Researcher: The target is a BRCT domain-containing protein from Euteleostomi: MMFLSLTSQPPCEKLGELVQLCGGKVSKTLRQAKICIGKYKGKKQPEIQYLSEKWILDSITQHTICPFENYIFQQ

The starting antibody Fv, numbered sequentially along each chain, is: VH: QVQLVQSGAEVKKPGASVKVSCKASGYFFTFYDIGWFRQAPGQGLEWIGDIKIGDGTPNYNEIFKGKATMTADTSTNTAYMELSSLRSEDTAVYYCSRRYWGLGSVYWGQGTLVTVSS VL: DIQMTQRPDSLSASVGDRVTMSCKSSQSLFDDDQGLDLLTWYQQKPGQPPKLLIYWASKRFSGVPDRFSGSGSGTDFTFTISSLQPEDIATYYCQNTLTDKPTFGQGTKVEIK

This is the structural model for those sequences.
Amino acid sequence: MMFLSLTSQPPCEKLGELVQLCGGKVSKTLRQAKICIGKYKGKKQPEIQYLSEKWILDSITQHTICPFENYIFQQ
Amino acid sequence: QVQLVQSGAEVKKPGASVKVSCKASGYFFTFYDIGWFRQAPGQGLEWIGDIKIGDGTPNYNEIFKGKATMTADTSTNTAYMELSSLRSEDTAVYYCSRRYWGLGSVYWGQGTLVTVSS
Amino acid sequence: DIQMTQRPDSLSASVGDRVTMSCKSSQSLFDDDQGLDLLTWYQQKPGQPPKLLIYWASKRFSGVPDRFSGSGSGTDFTFTISSLQPEDIATYYCQNTLTDKPTFGQGTKVEIK
Repeated sequence: MMFLSLTSQPPCEKLGELVQLCGGKVSKTLRQAKICIGKYKGKKQPEIQYLSEKWILDSITQHTICPFENYIFQQ
Repeated sequence: QVQLVQSGAEVKKPGASVKVSCKASGYFFTFYDIGWFRQAPGQGLEWIGDIKIGDGTPNYNEIFKGKATMTADTSTNTAYMELSSLRSEDTAVYYCSRRYWGLGSVYWGQGTLVTVSS
Repeated sequence: DIQMTQRPDSLSASVGDRVTMSCKSSQSLFDDDQGLDLLTWYQQKPGQPPKLLIYWASKRFSGVPDRFSGSGSGTDFTFTISSLQPEDIATYYCQNTLTDKPTFGQGTKVEIK
């Protein structure tokens, strides 16, 4: 379950389509998510991974779930 | 490419029901919501409700609970909105639109005029 | 439910005039998680569905002319046409896009003198 930033690049609707086509799930709320993708302005939760959009794109391109370490979102 | 094509105009008598269709094409129908809106002649836009196409869950404006029923058929990519117990004040153009949380609606159907008269 | 109030209900202006209108919401439209004000502006001409112009209070949708702009935050929003053109005759609506109940303002009708 992933929470996608409204300002994501690519645009959040298209990124959400890609996630769902690959069998992933998109959440409208952060509370139900384990992964937050893209820019996030709220208070970060310790149990949630905050990753760049590149993590999704590279995971799709490489046909595997990439490790998180190289995709931590930098503001 | 994204299109929402609505059923044609209807003329009904008070007390009847009407079912408006909204056929979607050019996108993954189950990945988005469909919103329903109406606009009485010379009046503003009124939100009726949204239906989550992926699981069929409707979310109604309180004013329209018991009046409107929203459904979807994923085999035909078609959303439906039925109004019951029609009154003259239900005369309006009814719109469907593709909805995505937090974003405005870019894609709208052409509108369906429903006229309720004696 | 969030009530959306637009002012004025109608206005008349000359071609080339700067036109402004307001939209006030009964509750804040600021989304803490996104850091955005989730307020949308539409243009509607008679016999047509609404056309999206501005989203997130101030972001112009693709292909929308630069003369259209939005500003404001929280509960107070403004829509501006910097130089009114004949084709801008329409009714303009604001909409709450924060909650699962996307209510509209009553509209501001713009006419040319």

All structures and binding effects here are predictions, untested by experiment.

What happens with alanine in place of heavy-chain Phe31, glutamate in place of light-chain Asp32 and aspartate in place of light-chain Gln34?

Modeller: Predicted affinity decreases sharply. Phe31 lay against target Glu17, Gln20 and Leu21, while Asp32 and Gln34 hydrogen-bonded to the target backbone. No reliable pose emerges, so the cause is unresolved.

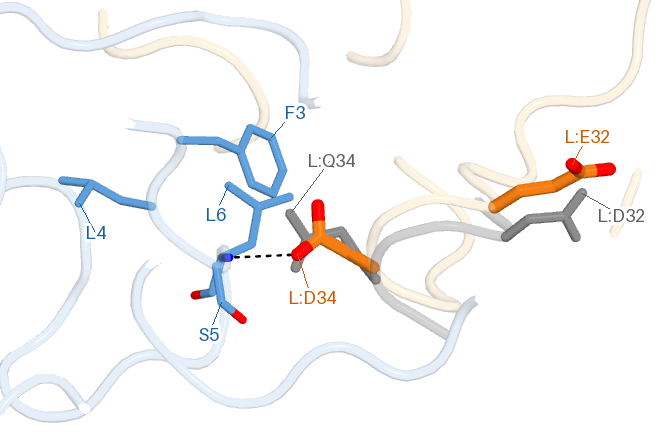
Light-chain Asp34 and Glu32 near target Phe3, Ser5 and Leu6, with old side chains gray, new ones orange and target residues blue. In every panel, a dashed line is a polar contact in that particular model; some don't hold up in repeat predictions, and the text doesn't count them.

Researcher: And asparagine in place of heavy-chain Tyr100, with arginine in place of light-chain Leu36?

Modeller: This mutant ranks far worse, with no dependable pose. Tyr100 covered target Cys12 and Glu13, and Leu36 met target Leu6. Polar replacements may suit that packing poorly.

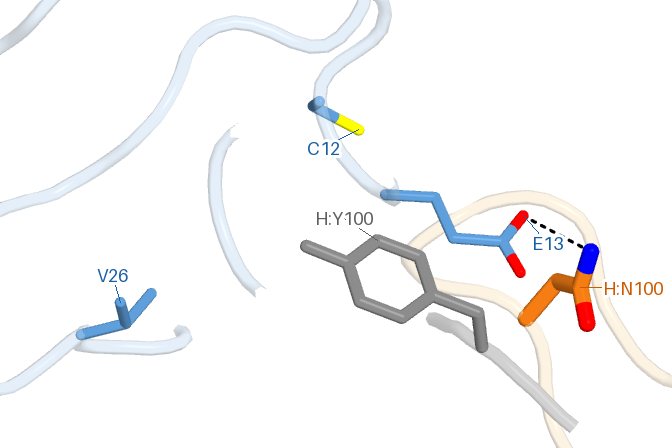
Asparagine in place of heavy-chain Tyr100, near target Cys12 and Glu13.

Researcher: What about leucine and tyrosine in place of heavy-chain Phe28 and Asp33, plus serine in place of light-chain Thr97?

Modeller: They are predicted to weaken binding. Tyr33 forfeits a salt bridge to target Lys28, a plausible cost. Leu28 keeps target Leu21 but loses Glu17, and position 97 makes no lasting contact either way.

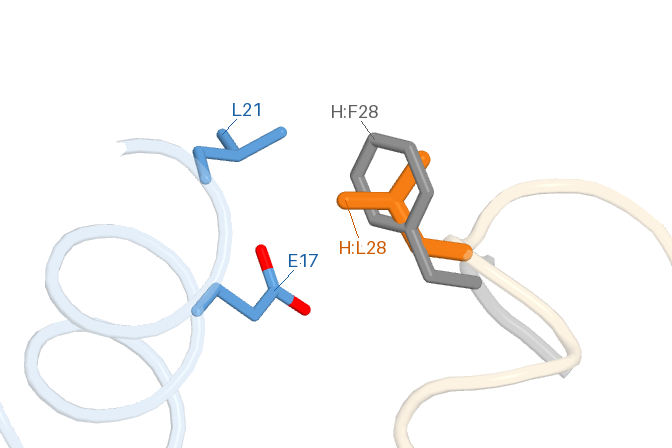
Leucine in place of heavy-chain Phe28, near target Glu17 and Leu21.

Researcher: Suppose that leucine comes with tyrosine in place of heavy-chain Gly54 and arginine in place of light-chain Lys101?

Modeller: Predicted affinity increases greatly, making this the baseline. Leu28 adds target Gln20 to phenylalanine's contacts, Tyr54 newly reaches target Lys25, and Arg101 stays uninvolved. Heavy-chain Thr30 gains a hydrogen bond to target Gln20, and heavy-chain Phe31 trades target Leu21 for Gly16 and Val26. Their loop may sit better, though no swap earns sole credit.

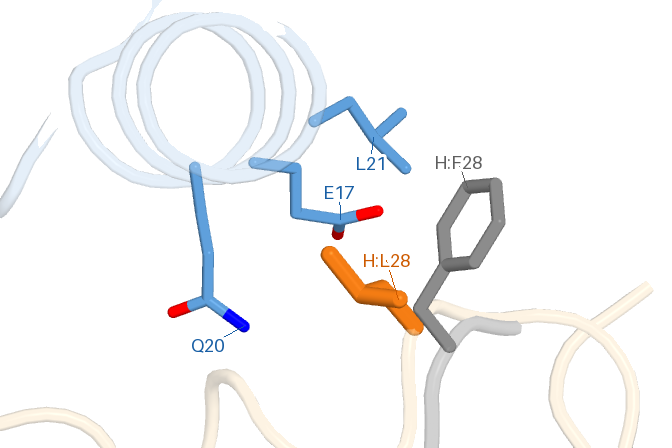
Leucine in place of heavy-chain Phe28, near target Glu17, Gln20 and Leu21.

Researcher: How about lysine and isoleucine in place of heavy-chain Phe31 and Trp101, with methionine in place of light-chain Trp56?

Modeller: That is predicted to be very harmful, and the pose is uncertain. Three aromatic side chains disappear: Phe31 from the target helix and both tryptophans from around target Leu6.

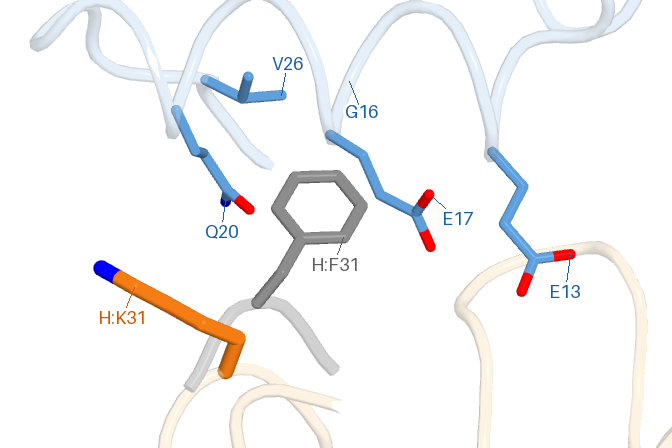
Lysine in place of heavy-chain Phe31, near target Gly16, Glu17 and Val26.

Researcher: And histidine and alanine in place of heavy-chain Thr30 and Tyr100, with tyrosine in place of light-chain Trp56?

Modeller: The mutant ranks far worse and cannot be placed confidently. Thr30 bonded to target Gln20, and Trp56 met target Leu6 and Thr7. Alanine is probably too small to cover target Cys12 as Tyr100 did.

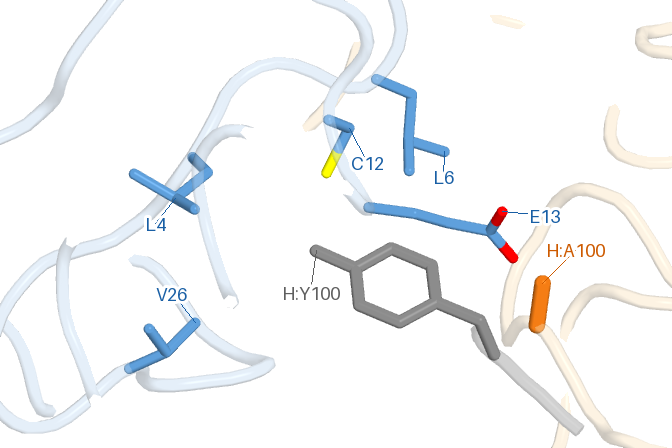
Alanine in place of heavy-chain Tyr100, near target Cys12 and Glu13.

Researcher: What of phenylalanine in place of heavy-chain Tyr100 and serine in place of light-chain Asp33?

Modeller: Predicted affinity decreases. Phe100 preserves the ring's contacts, while Ser33 still touches target Tyr40 but loses the hydrogen bond to it. That loss or the missing tyrosine hydroxyl could be responsible.

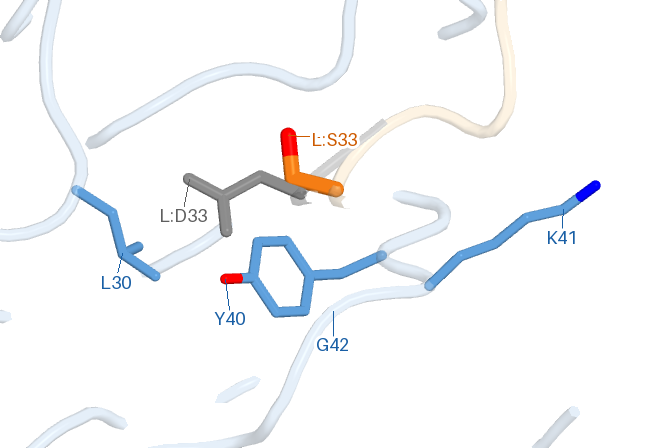
Serine in place of light-chain Asp33, near target Tyr40 and Lys41.

Researcher: And glutamine in place of heavy-chain Tyr54, with glutamate in place of light-chain Asp33?

Modeller: The pair is predicted to stabilize the complex and becomes the baseline. The contacts don't explain why: Gln54 lets go of target Lys25, and Glu33 keeps its backbone bond to target Lys41 but lacks aspartate's bond to Tyr40.

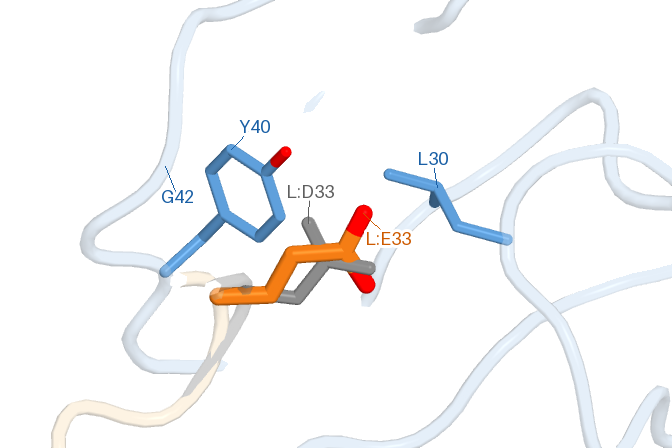
Glutamate in place of light-chain Asp33, near target Leu30 and Tyr40.

Researcher: What about lysine in place of heavy-chain Tyr32 and tyrosine in place of light-chain Trp56?

Modeller: They are predicted to weaken binding greatly. Lys32 gains a salt bridge to target Glu13 but loses tyrosine's packing and hydrogen bond with Glu17, and neighboring contacts with target Gln20 vanish. Tyr56 bonds to the backbone of target Leu6 but leaves Thr7. The new bonds apparently cannot compensate.

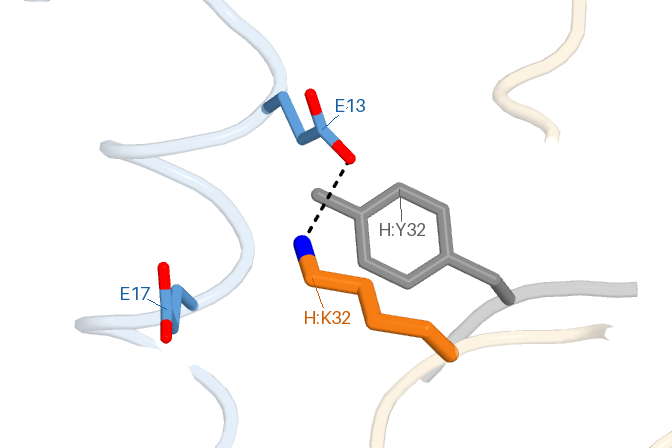
Lysine in place of heavy-chain Tyr32, near target Glu13 and Glu17.

Researcher: And leucine and tryptophan in place of heavy-chain Trp101 and Gly102?

Modeller: This ranks far worse, without a trustworthy pose. Trp101 lay against target Phe3 and Leu6, while Gly102 only grazed Leu6. Replacing glycine with something bulky may crowd or distort the loop.

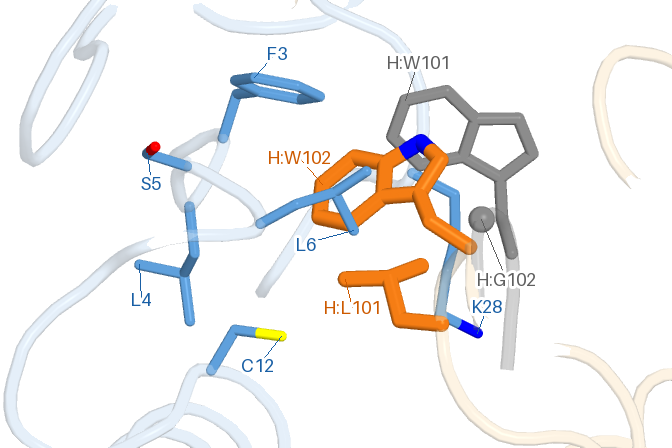
Heavy-chain Leu101 and Trp102 overlaid on the baseline pose, near target Phe3 and Leu6.

Researcher: What about aspartate, tyrosine and alanine in place of heavy-chain Lys52, Gln54 and Trp101?

Modeller: Together they are predicted to strengthen binding, and all carry forward. Unlike lysine, Asp52 forms a salt bridge with target Lys28, while Tyr54 gains target Gln20 and Lys25. Ala101 merely brushes target Leu6, so the tryptophan appears dispensable in this combination.

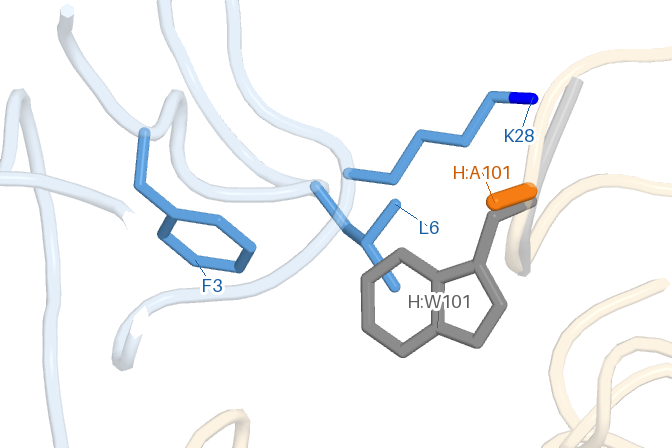
Alanine in place of heavy-chain Trp101, near target Phe3, Leu6 and Lys28.

Researcher: Then arginine, valine and phenylalanine in place of heavy-chain Tyr27, Phe31 and Tyr54?

Modeller: Predicted affinity decreases steeply, and the pose is unresolved. Tyr27 hardly met the target and position 54 stays aromatic, so suspicion falls on losing Phe31's broad contact with the helix.

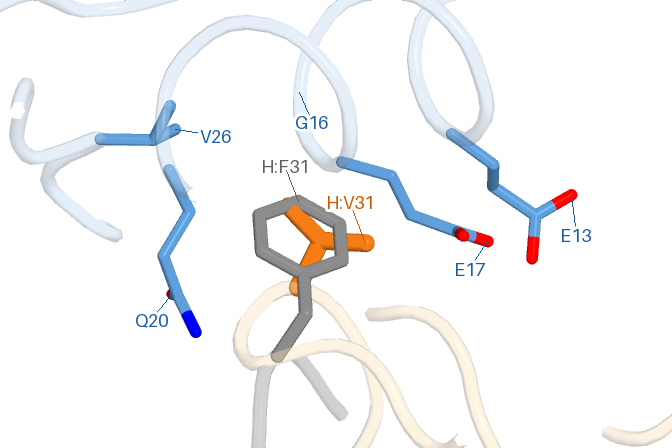
Valine in place of heavy-chain Phe31, overlaid on the baseline pose near target Gly16 and Val26.

Researcher: And histidine in place of heavy-chain Phe31, with glutamine in place of light-chain Asp32?

Modeller: That is predicted to be very harmful, with no reliable pose. Asp32 bonded to target Gly42 through its backbone, which glutamine retains, so histidine's smaller, more polar ring seems the likelier problem.

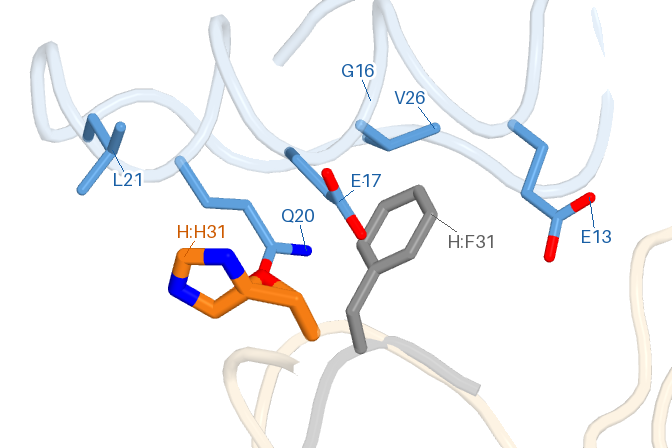
Histidine in place of heavy-chain Phe31, near target Glu17 and Gln20.

Researcher: How do asparagine and leucine fare in place of heavy-chain Thr30 and Phe31?

Modeller: They are predicted to destabilize the complex severely. Asn30 loses the hydrogen bond to target Gln20. Leu31 keeps target Gly16, Glu17 and Val26 but misses Glu13 and Gln20, suggesting that shape matters alongside hydrophobicity.

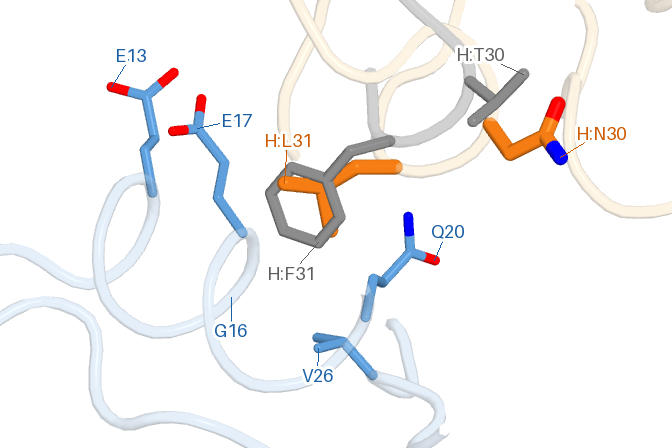
Heavy-chain Asn30 and Leu31 near target Glu17, Gln20 and Val26.

Researcher: What of methionine and tryptophan in place of heavy-chain Phe31 and Tyr32, with asparagine in place of light-chain Gly35?

Modeller: The mutant ranks far worse, its placement uncertain. Both original rings fitted against target Glu13 and Glu17, a fit that new shapes may spoil. Gly35 only skimmed target Lys41.

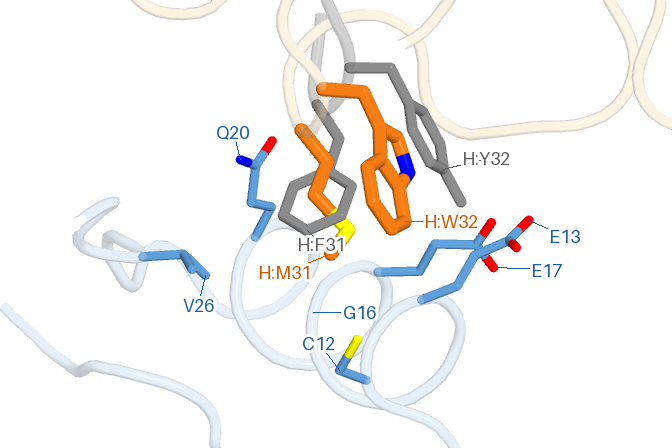
Heavy-chain Met31 and Trp32 near target Glu13 and Glu17.

Researcher: And asparagine and arginine in place of heavy-chain Tyr32 and Gly102?

Modeller: Predicted affinity decreases greatly, and no convincing pose emerges. Asparagine probably cannot reach target Glu17 as tyrosine did, and arginine may not fit glycine's space beside target Leu6.

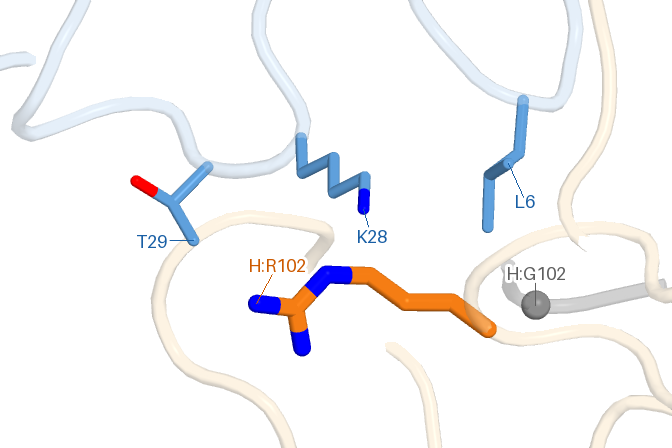
Arginine in place of heavy-chain Gly102, near target Leu6 and Lys28.

Researcher: What about lysine in place of heavy-chain Tyr32, with phenylalanine in place of light-chain Gln34?

Modeller: These are predicted to weaken binding sharply, leaving the pose in doubt. Tyr32 hydrogen-bonded to target Glu17, and Gln34 to target Ser5 and the Leu6 backbone. Phenylalanine's side chain cannot make such bonds.

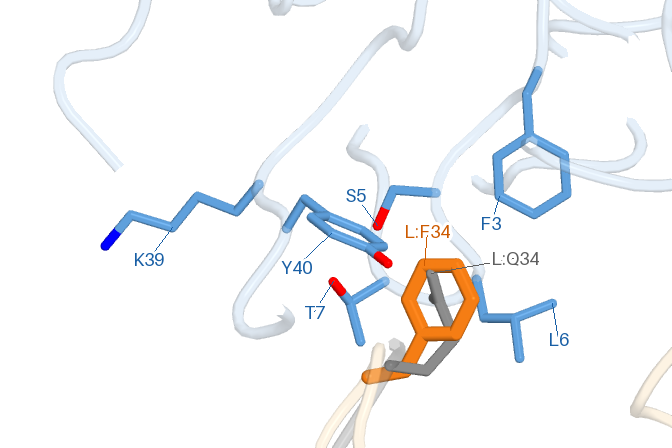
Phenylalanine in place of light-chain Gln34, near target Ser5 and Leu6.

Researcher: Which design ranks best overall?

Modeller: The one with heavy-chain Leu28, Asp52, Tyr54 and Ala101, plus light-chain Glu33 and Arg101. It ranks far better than the start: VH: QVQLVQSGAEVKKPGASVKVSCKASGYLFTFYDIGWFRQAPGQGLEWIGDIDIYDGTPNYNEIFKGKATMTADTSTNTAYMELSSLRSEDTAVYYCSRRYAGLGSVYWGQGTLVTVSS VL: DIQMTQRPDSLSASVGDRVTMSCKSSQSLFDDEQGLDLLTWYQQKPGQPPKLLIYWASKRFSGVPDRFSGSGSGTDFTFTISSLQPEDIATYYCQNTLTDRPTFGQGTKVEIK

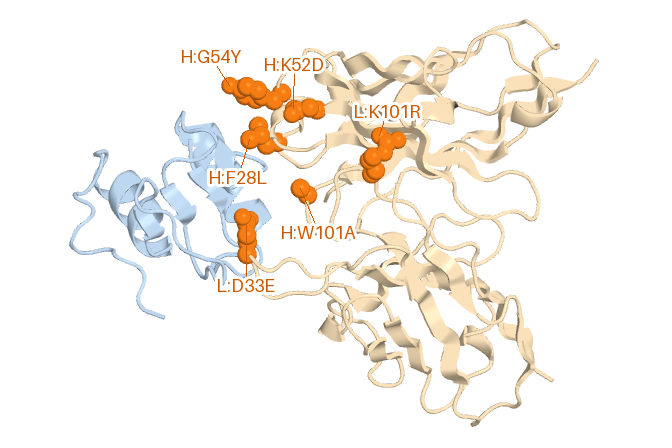
The final complex, with the target pale blue, the binder pale orange and changed side chains as orange spheres.

Researcher: What does this target want from a binder?

Modeller: The predictions favor heavy-chain Phe31, Tyr32 and Tyr100 as aromatic cover for the target helix, supported by hydrophobic Leu28, hydrogen-bonding Thr30 and aromatic Tyr54. They also favor complementary charges: heavy-chain Asp33 and Asp52 against target Lys28, and heavy-chain Arg98 against target Glu13.

Around target Leu6, the favored design keeps hydrophobic heavy-chain Leu103 and light-chain Leu36, Leu38 and Trp56, with light-chain Gln34 supplying hydrogen bonds. Light-chain Asp32 and Glu33 pair backbone to backbone with target Gly42 and Lys41.

The predictions argue against replacing heavy-chain Phe31, Tyr32 or Tyr100, or enlarging heavy-chain Gly102. Since every mutant combines swaps, each single-position preference remains an inference.